Antibody replacements against an archaeal HEPN domain protein

The antibody covered a mostly helical surface of an archaeal HEPN domain-containing protein, where aromatic and aliphatic side chains lay among many charged ones. The binder was an Fv, a pair of heavy-chain and light-chain variable domains. Every structure and binding outcome here came from computation, and none from measurement.

Target sequence: MEQARVWVDEAKETLEAGAYRSGLMAVYMGYFHAARAVLFRDGLREKSHICIELYLEDYVRRGRLEEEWTLLFHRLRSARHIDQYSFGAPPTEDEVEYAIGHAEVFINRIERLLRETEDERK

Starting design: VH: EVQLVESGAEVKKPGSSVKVSCMASGGNFNRQPSSWVRQAPGQGLEWMGGIILAFDYTNYAQKFQGRVTITADASTSTVYMELSSLRSEDTAVYYCARGVEFNENTLPYTQLAVWGQGTTVTVSS VL: QSALTQPASLSGSPGQSITISCSGSSSGGRSLGYASWYQQHPGKAPKLIIYDVSKRPSGVSDRLSGSKSGTTASLTISGLQAEDEADYYCSSYDHREGLVFGGGTKLTVL

Folding the sequences together gives this model.
Amino acid sequence: MEQARVWVDEAKETLEAGAYRSGLMAVYMGYFHAARAVLFRDGLREKSHICIELYLEDYVRRGRLEEEWTLLFHRLRSARHIDQYSFGAPPTEDEVEYAIGHAEVFINRIERLLRETEDERK
Amino acid sequence: EVQLVESGAEVKKPGSSVKVSCMASGGNFNRQPSSWVRQAPGQGLEWMGGIILAFDYTNYAQKFQGRVTITADASTSTVYMELSSLRSEDTAVYYCARGVEFNENTLPYTQLAVWGQGTTVTVSS
Amino acid sequence: QSALTQPASLSGSPGQSITISCSGSSSGGRSLGYASWYQQHPGKAPKLIIYDVSKRPSGVSDRLSGSKSGTTASLTISGLQAEDEADYYCSSYDHREGLVFGGGTKLTVL
């Protein structure tokens, strides 16, 4: 979880510097590391971004996580893919600001998830 | 429909603390962001901080970091704001406000749809 | 340093249209894509009148409209009435400060 916060802090710095592509990528890395922390706690090592998303969707199906977080993960992953291969316009300041705001809430939500489910581990 | 009722007016001495309460009725207490906004006499609005209980998310404006604490009690649908080390410039009306439910299409705190009546806090020597 | 700049006061006559500006600054609040506007009558709590730049909550008059161009959000009030005399605040999300308000605009209807 600490690494996820470091990436979000970097996203804020790059946003302030006007580096919106770097900012969006940094926000996504924050999201990614927070999501991976759930897998690590559950004893899994997964590097596939799609597989990590699918793993969180299982938490949603079990009523342990709100579905908006998997929707946001998918949205950010898709935006990162387009930006990485696109020759078009970079993300806007508004888009990076939006992504940072949701990532901060997500990180706190995952920390709560990890605490609340600790006693239910098999 | 959401309604907010704040605790009564307070008179405090410099150096002390104040804790204002805000009881909510209606809405989704856990998922709707709660904010505290103050207004000194003749001055503008100033966001102090907020909380989204469902996501364990609390955030404070830089100016108040270290002096403000925002907590919530879901069993009583009540949000609290405590401001410490009071000074005369903390004399203000303190509003609680609630936003729409947070989701993938809303940012934290950006839609303060319902406001409390305000709590006057007077800090005098 | 103010993050959001509004004119301190404006005036208009009944029936006129008036526009209140809200500009972001280098100190924050530059991202106005989620700007909100609040109306405050004397002695009353603020009331949300515009959110997400241009959307109106239920019960808010269609004489009030919002827009954005670059780092400037605008609130336009058409067909000014005496009840429009109030203080108006813009607000925006900021990744450092959370929610930021502009300094407010006192609108007088003459």

Numbering ran sequentially along each chain rather than by an antibody scheme. The heavy-chain loops mainly faced target E66 to R75 and Y98 to R115, while the light-chain loops faced target K12 to E16 and D94 to G101. Each step was built from, and compared with, the best design so far, called the working design.

Step 1. The first replacements were heavy-chain Y57H/F102Y/L112M. Y57, in CDR-H2, had packed against target E104, V105 and N108 and hydrogen-bonded to that glutamate. In CDR-H3, F102 had rested on target W69, H102 and V105, while L112 had no steady contact. The variant showed improved predicted binding and became the working design. Heavy-chain H57 still touched target E104 and V105 but lost the hydrogen bond, and M112 made no steady contact. Heavy-chain Y102 kept its packing and added a hydrogen bond to target H102. That polar addition to a well-seated ring plausibly helped, although no replacement was tested alone.

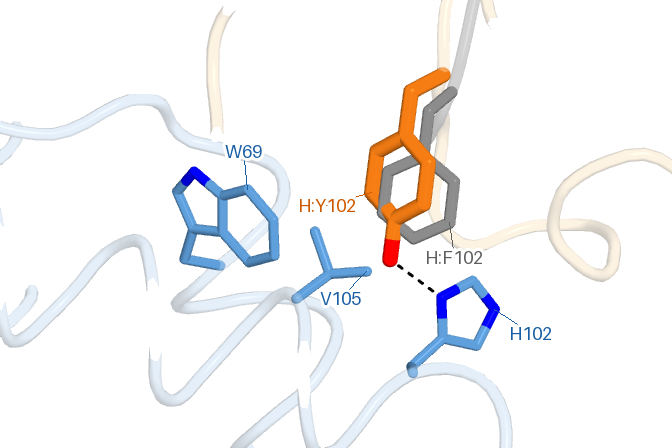
Heavy-chain F102Y beside target W69, H102 and V105, with the old side chain gray, the new one orange and target residues blue. The close-ups each come from a single predicted structure, whose polar contacts are dashed; the text goes by what most predictions agree on, which may be fewer bonds.

Step 2. Light-chain G29I replaced a CDR-L1 glycine that had no steady target contact. With it in place, predicted binding was weaker, and the working design stayed. The isoleucine found no steady contact either, and heavy-chain P108 lost its packing on target G101. The contacts offered little explanation, but glycine permits backbone shapes that isoleucine resists, so the loop may have needed that freedom.

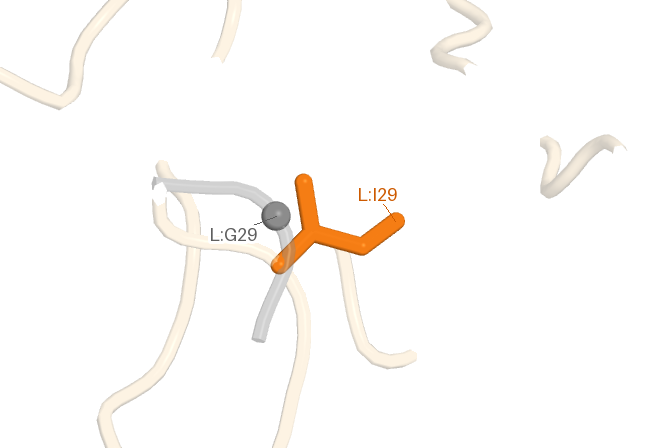
Light-chain G29I, with no target residue near enough to draw.

Step 3. Heavy-chain L107G was combined with light-chain S31T/Y93W. L107, in CDR-H3, had packed on target Y98 and G101. S31, in CDR-L1, had hydrogen-bonded to target D94 and touched E97, while Y93, in CDR-L3, lay against target G101. Once these replacements were made, the modelled interaction was severely undermined, and they were dropped. No reliable pose emerged, so new contacts could not be read. Deleting the leucine side chain may have left a gap, or the larger light-chain residues may have crowded the helix.

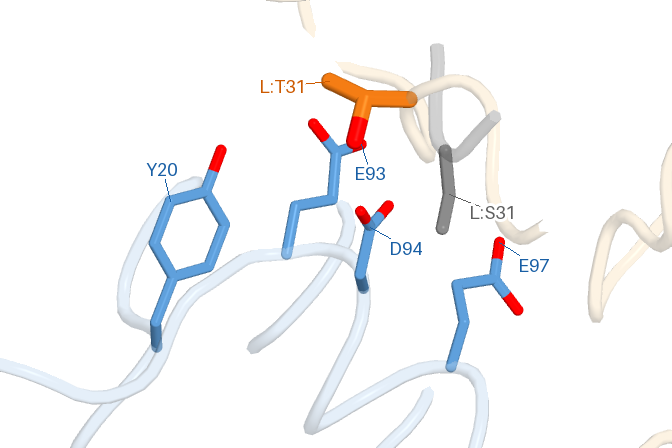
Light-chain S31T overlaid on the earlier pose, with target Y20, E93, D94 and E97.

Step 4. Heavy-chain Y102M replaced the tyrosine that sat against target W69, H102 and V105 and hydrogen-bonded to the histidine. The variant looked like a far worse binder in the prediction and was set aside. It could not be placed confidently on the target. Methionine is hydrophobic but flexible, and since both phenylalanine and tyrosine had packed here, the site probably needed a flat aromatic ring.

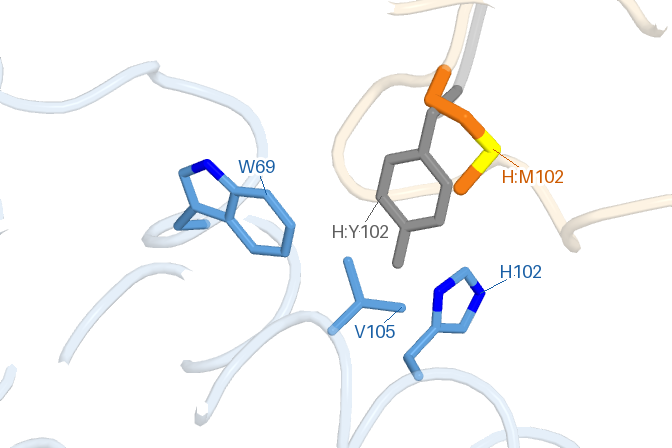
Heavy-chain Y102M overlaid on the earlier pose, with target W69, H102 and V105.

Step 5. Heavy-chain F55Y/N103D was paired with light-chain Y34L. F55, in CDR-H2, had packed on target W69, V105 and R109, with a backbone hydrogen bond to N108. N103 had only grazed target H102, and Y34, in CDR-L1, had leaned on target Y98. This variant was predicted to be much the weaker binder and was discarded. Its pose was unresolved. A buried hydroxyl, a new negative charge near target E68 or the loss of the light-chain ring could each have been responsible.

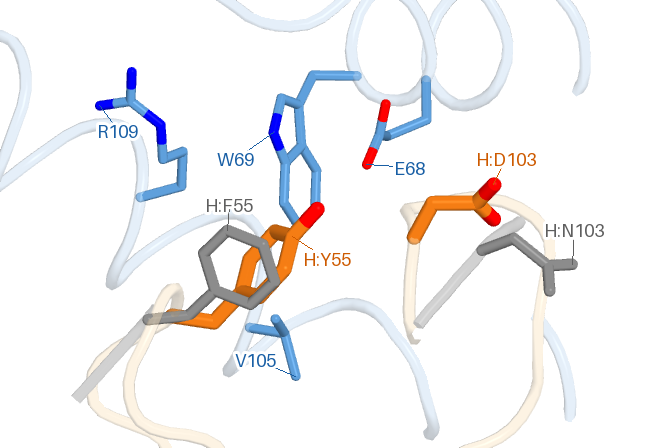
Heavy-chain F55Y/N103D overlaid on the earlier pose, with target E68, W69, V105 and R109.

Step 6. Heavy-chain H57Y/Y102F/Y109F restored two starting residues and changed Y109, a CDR-H3 residue without steady target contact. H57 had touched target E104 and V105, and Y102 had packed on target W69, H102 and V105. The variant showed essentially unchanged predicted binding, so the working design remained. Heavy-chain Y57 regained its hydrogen bond to target E104, F102 kept its packing but lost the bond to target H102, and F109 made no steady contact. Gains and losses may have cancelled, and the tyrosine hydroxyl at heavy-chain 102 appeared less important than the ring.

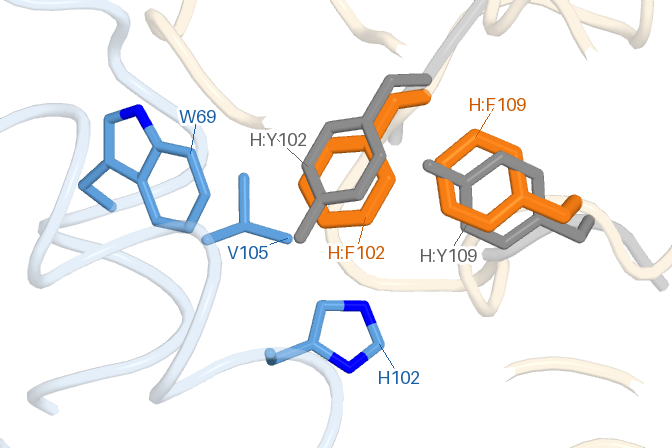
Heavy-chain Y102F/Y109F, with target W69, H102 and V105.

Step 7. Heavy-chain T106L/L107S came with light-chain S31V. T106 had formed a backbone hydrogen bond with target H102, L107 had covered target Y98 and G101, and S31 had hydrogen-bonded to target D94. With these in place, computed binding was far weaker, and the working design was retained. The model gave no dependable arrangement. Serine offered little nonpolar surface in place of the leucine, and valine could not hydrogen-bond through its side chain, though the added bulk at heavy-chain 106 might also have mattered.

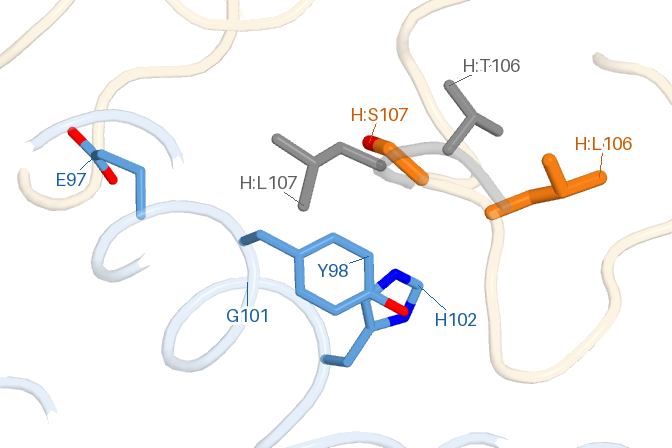
Heavy-chain T106L/L107S overlaid on the earlier pose, with target E97, Y98, G101 and H102.

Step 8. Light-chain Y34F removed the hydroxyl from the ring that packed on target Y98. Once it was made, the predicted interaction was preserved at about the same level, and the tyrosine was kept. The phenylalanine packed on the same target residue. Light-chain Y93 gained contact with target E97, while light-chain G33 and H95 lost backbone hydrogen bonds. The ring alone seemed sufficient here.

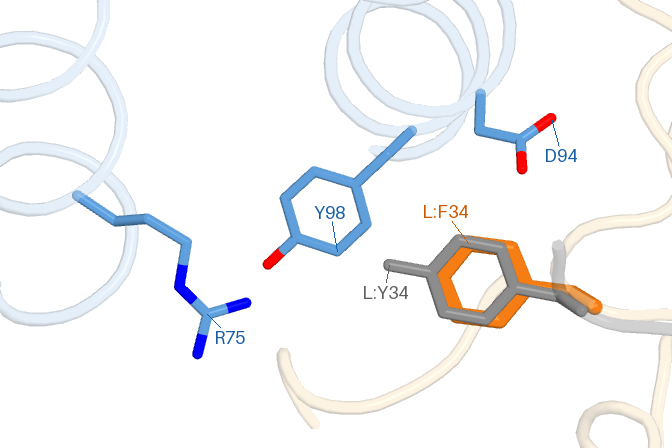
Light-chain Y34F, with target R75, D94 and Y98.

Step 9. Heavy-chain L107D was joined by light-chain S31L/Y93L. L107 had touched target Y98 and G101, S31 had met target D94 and E97, and Y93 had also rested on target G101. The variant looked like a much poorer binder in the model and was not carried forward. No trustworthy pose was found. Aspartate would have put a charge on a nonpolar contact near acidic target E97, while the leucines removed a hydrogen-bonding hydroxyl and an aromatic face. Their separate costs were unknown.

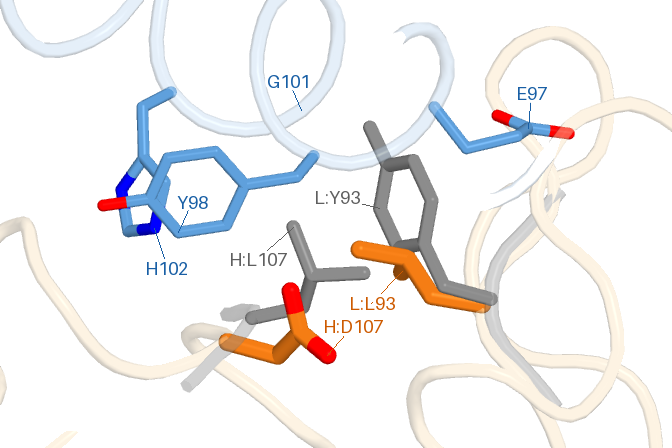
Heavy-chain L107D and light-chain Y93L overlaid on the earlier pose, with target E97, Y98, G101 and H102.

Step 10. Heavy-chain L53E/L107W was combined with light-chain D94R. L53, in CDR-H2, had brushed target R112, and L107 had packed on target Y98 and G101. Light-chain D94, in CDR-L3, had sat near the like-charged target E97. The variant was by far the weaker binder in the prediction and was dropped. Its placement was uncertain. Both new charges looked complementary on paper, but tryptophan may have been too large for the leucine's space. Alongside the glycine, serine and aspartate variants, this suggested a need for a medium-sized hydrophobic residue, though none changed that position alone.

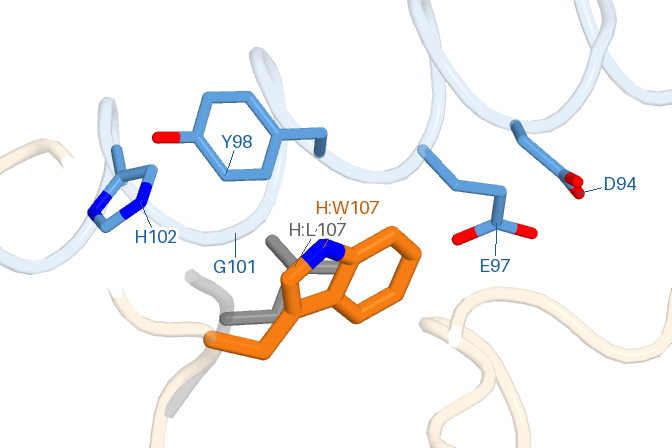
Heavy-chain L107W, with target D94, E97, Y98, G101 and H102.

Step 11. Heavy-chain H57Y was paired with light-chain R30E/S31E. H57 had packed on target E104 and V105, R30 had lightly touched target E93, and S31 had contacted target D94 and E97. The variant showed sharply reduced predicted binding, and the working design stood. No convincing complex was obtained. Tyrosine at heavy-chain 57 had been tolerated before, so the likelier cause was repulsion between the new glutamates and this acidic patch.

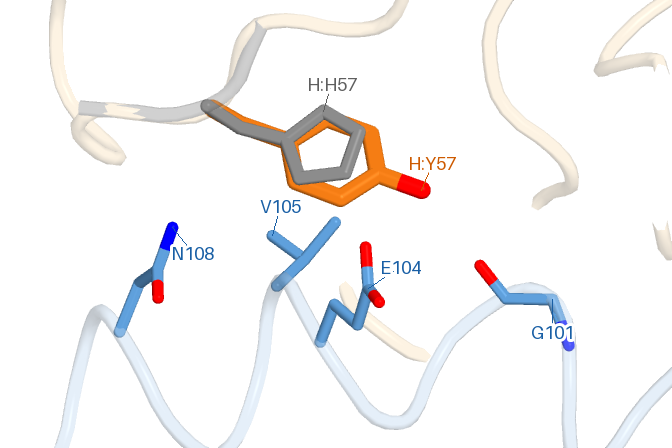
Heavy-chain H57Y overlaid on the earlier pose, with target G101, E104, V105 and N108.

Step 12. Light-chain H95V replaced a CDR-L3 histidine that packed on target K12, L15, E16 and E97 and hydrogen-bonded to both glutamates. With valine in place, predicted binding was far weaker, and the histidine stayed. The variant had no well-defined pose. Histidine had bridged two helical segments, and a short nonpolar side chain probably could neither span that gap nor satisfy the carboxylates.

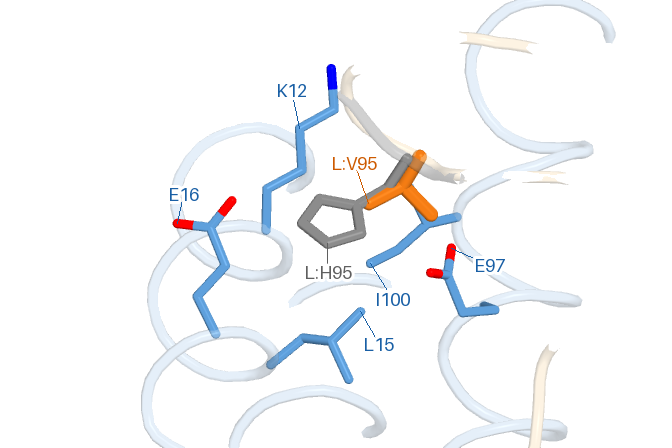
Light-chain H95V overlaid on the earlier pose, with target K12, L15, E16, E97 and I100.

Step 13. Heavy-chain D56Q/N103R/E104T altered CDR-H2 and CDR-H3. D56 had formed salt bridges with target R112 and R115, and N103 had skimmed target H102. Heavy-chain E104 had packed on target E68 and L71, with a backbone hydrogen bond to Y98. Once these replacements were made, the modelled interaction was badly undermined, and they were discarded. The pose could not be established. Neutral glutamine could not sustain the salt bridges, a plausible cost, but the CDR-H3 changes might equally have disturbed the loop.

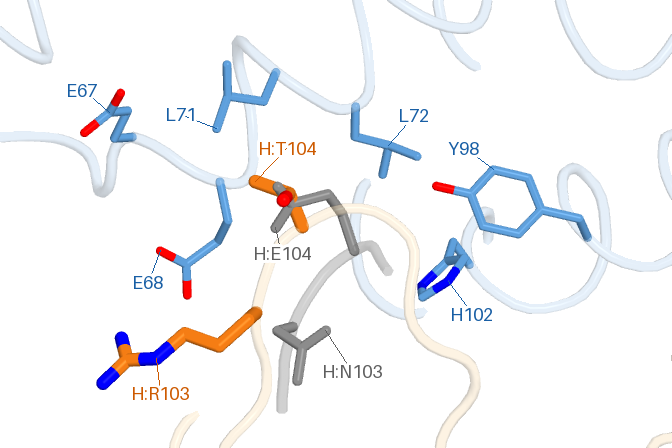
Heavy-chain N103R/E104T overlaid on the earlier pose, with target E67, E68, L71, L72, Y98 and H102.

Step 14. Heavy-chain Y109F was tried alone, at a position with no steady target contact. The variant looked like a better binder in the prediction and became the working design. F109 made no steady contact either. Elsewhere, heavy-chain F55 gained packing on target E66 and a backbone hydrogen bond with R109, and heavy-chain D56 packed on target R112. Both lost backbone bonds to target N108, and heavy-chain E104 left target L71. The benefit was presumably indirect, perhaps through loop positioning. Step 6 had included this replacement without a gain, suggesting that its two reversions had offset the benefit.

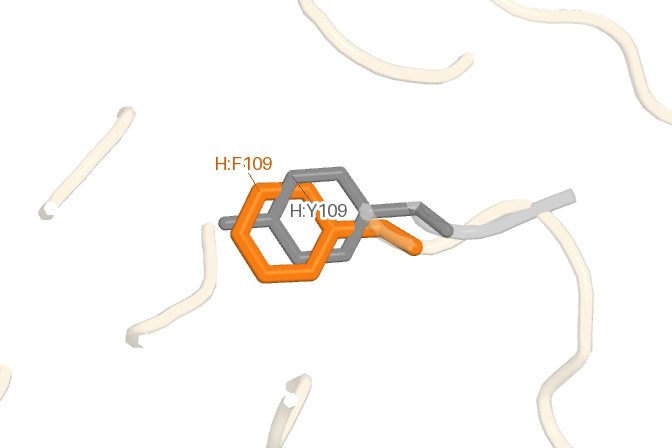
Heavy-chain Y109F, with no target residue near enough to draw.

The best design overall carried heavy-chain Y57H/F102Y/Y109F/L112M and the original light chain. It was predicted to bind better than the start, with moderate confidence in the modelled interface.

Final design: VH: EVQLVESGAEVKKPGSSVKVSCMASGGNFNRQPSSWVRQAPGQGLEWMGGIILAFDHTNYAQKFQGRVTITADASTSTVYMELSSLRSEDTAVYYCARGVEYNENTLPFTQMAVWGQGTTVTVSS VL: QSALTQPASLSGSPGQSITISCSGSSSGGRSLGYASWYQQHPGKAPKLIIYDVSKRPSGVSDRLSGSKSGTTASLTISGLQAEDEADYYCSSYDHREGLVFGGGTKLTVL

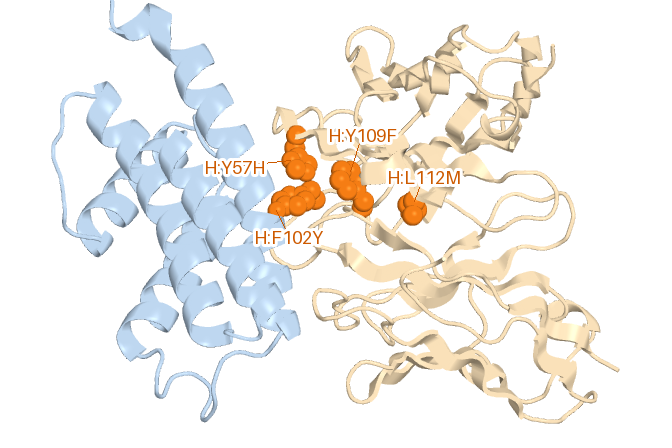
The final complex, with the target pale blue, the binder pale orange and side chains differing from the start as orange spheres.

The predictions most clearly favored an aromatic ring at heavy-chain 102, against target W69, H102 and V105, and histidine at light-chain 95, between target E16 and E97. Light-chain 34 accepted either tyrosine or phenylalanine against target Y98. Away from direct contact, phenylalanine was preferred to tyrosine at heavy-chain 109, and glycine to isoleucine at light-chain 29.

Less certainly, because they were changed only in combinations, the predictions favored keeping heavy-chain F55 on target W69 and V105, acidic heavy-chain D56 beside target R112 and R115, heavy-chain L107 and light-chain Y93 over target G101, and a small hydrogen-bonding residue at light-chain 31. They argued against removing the packed rings, resizing or charging that leucine, and bringing negative charge toward target E93, D94 and E97.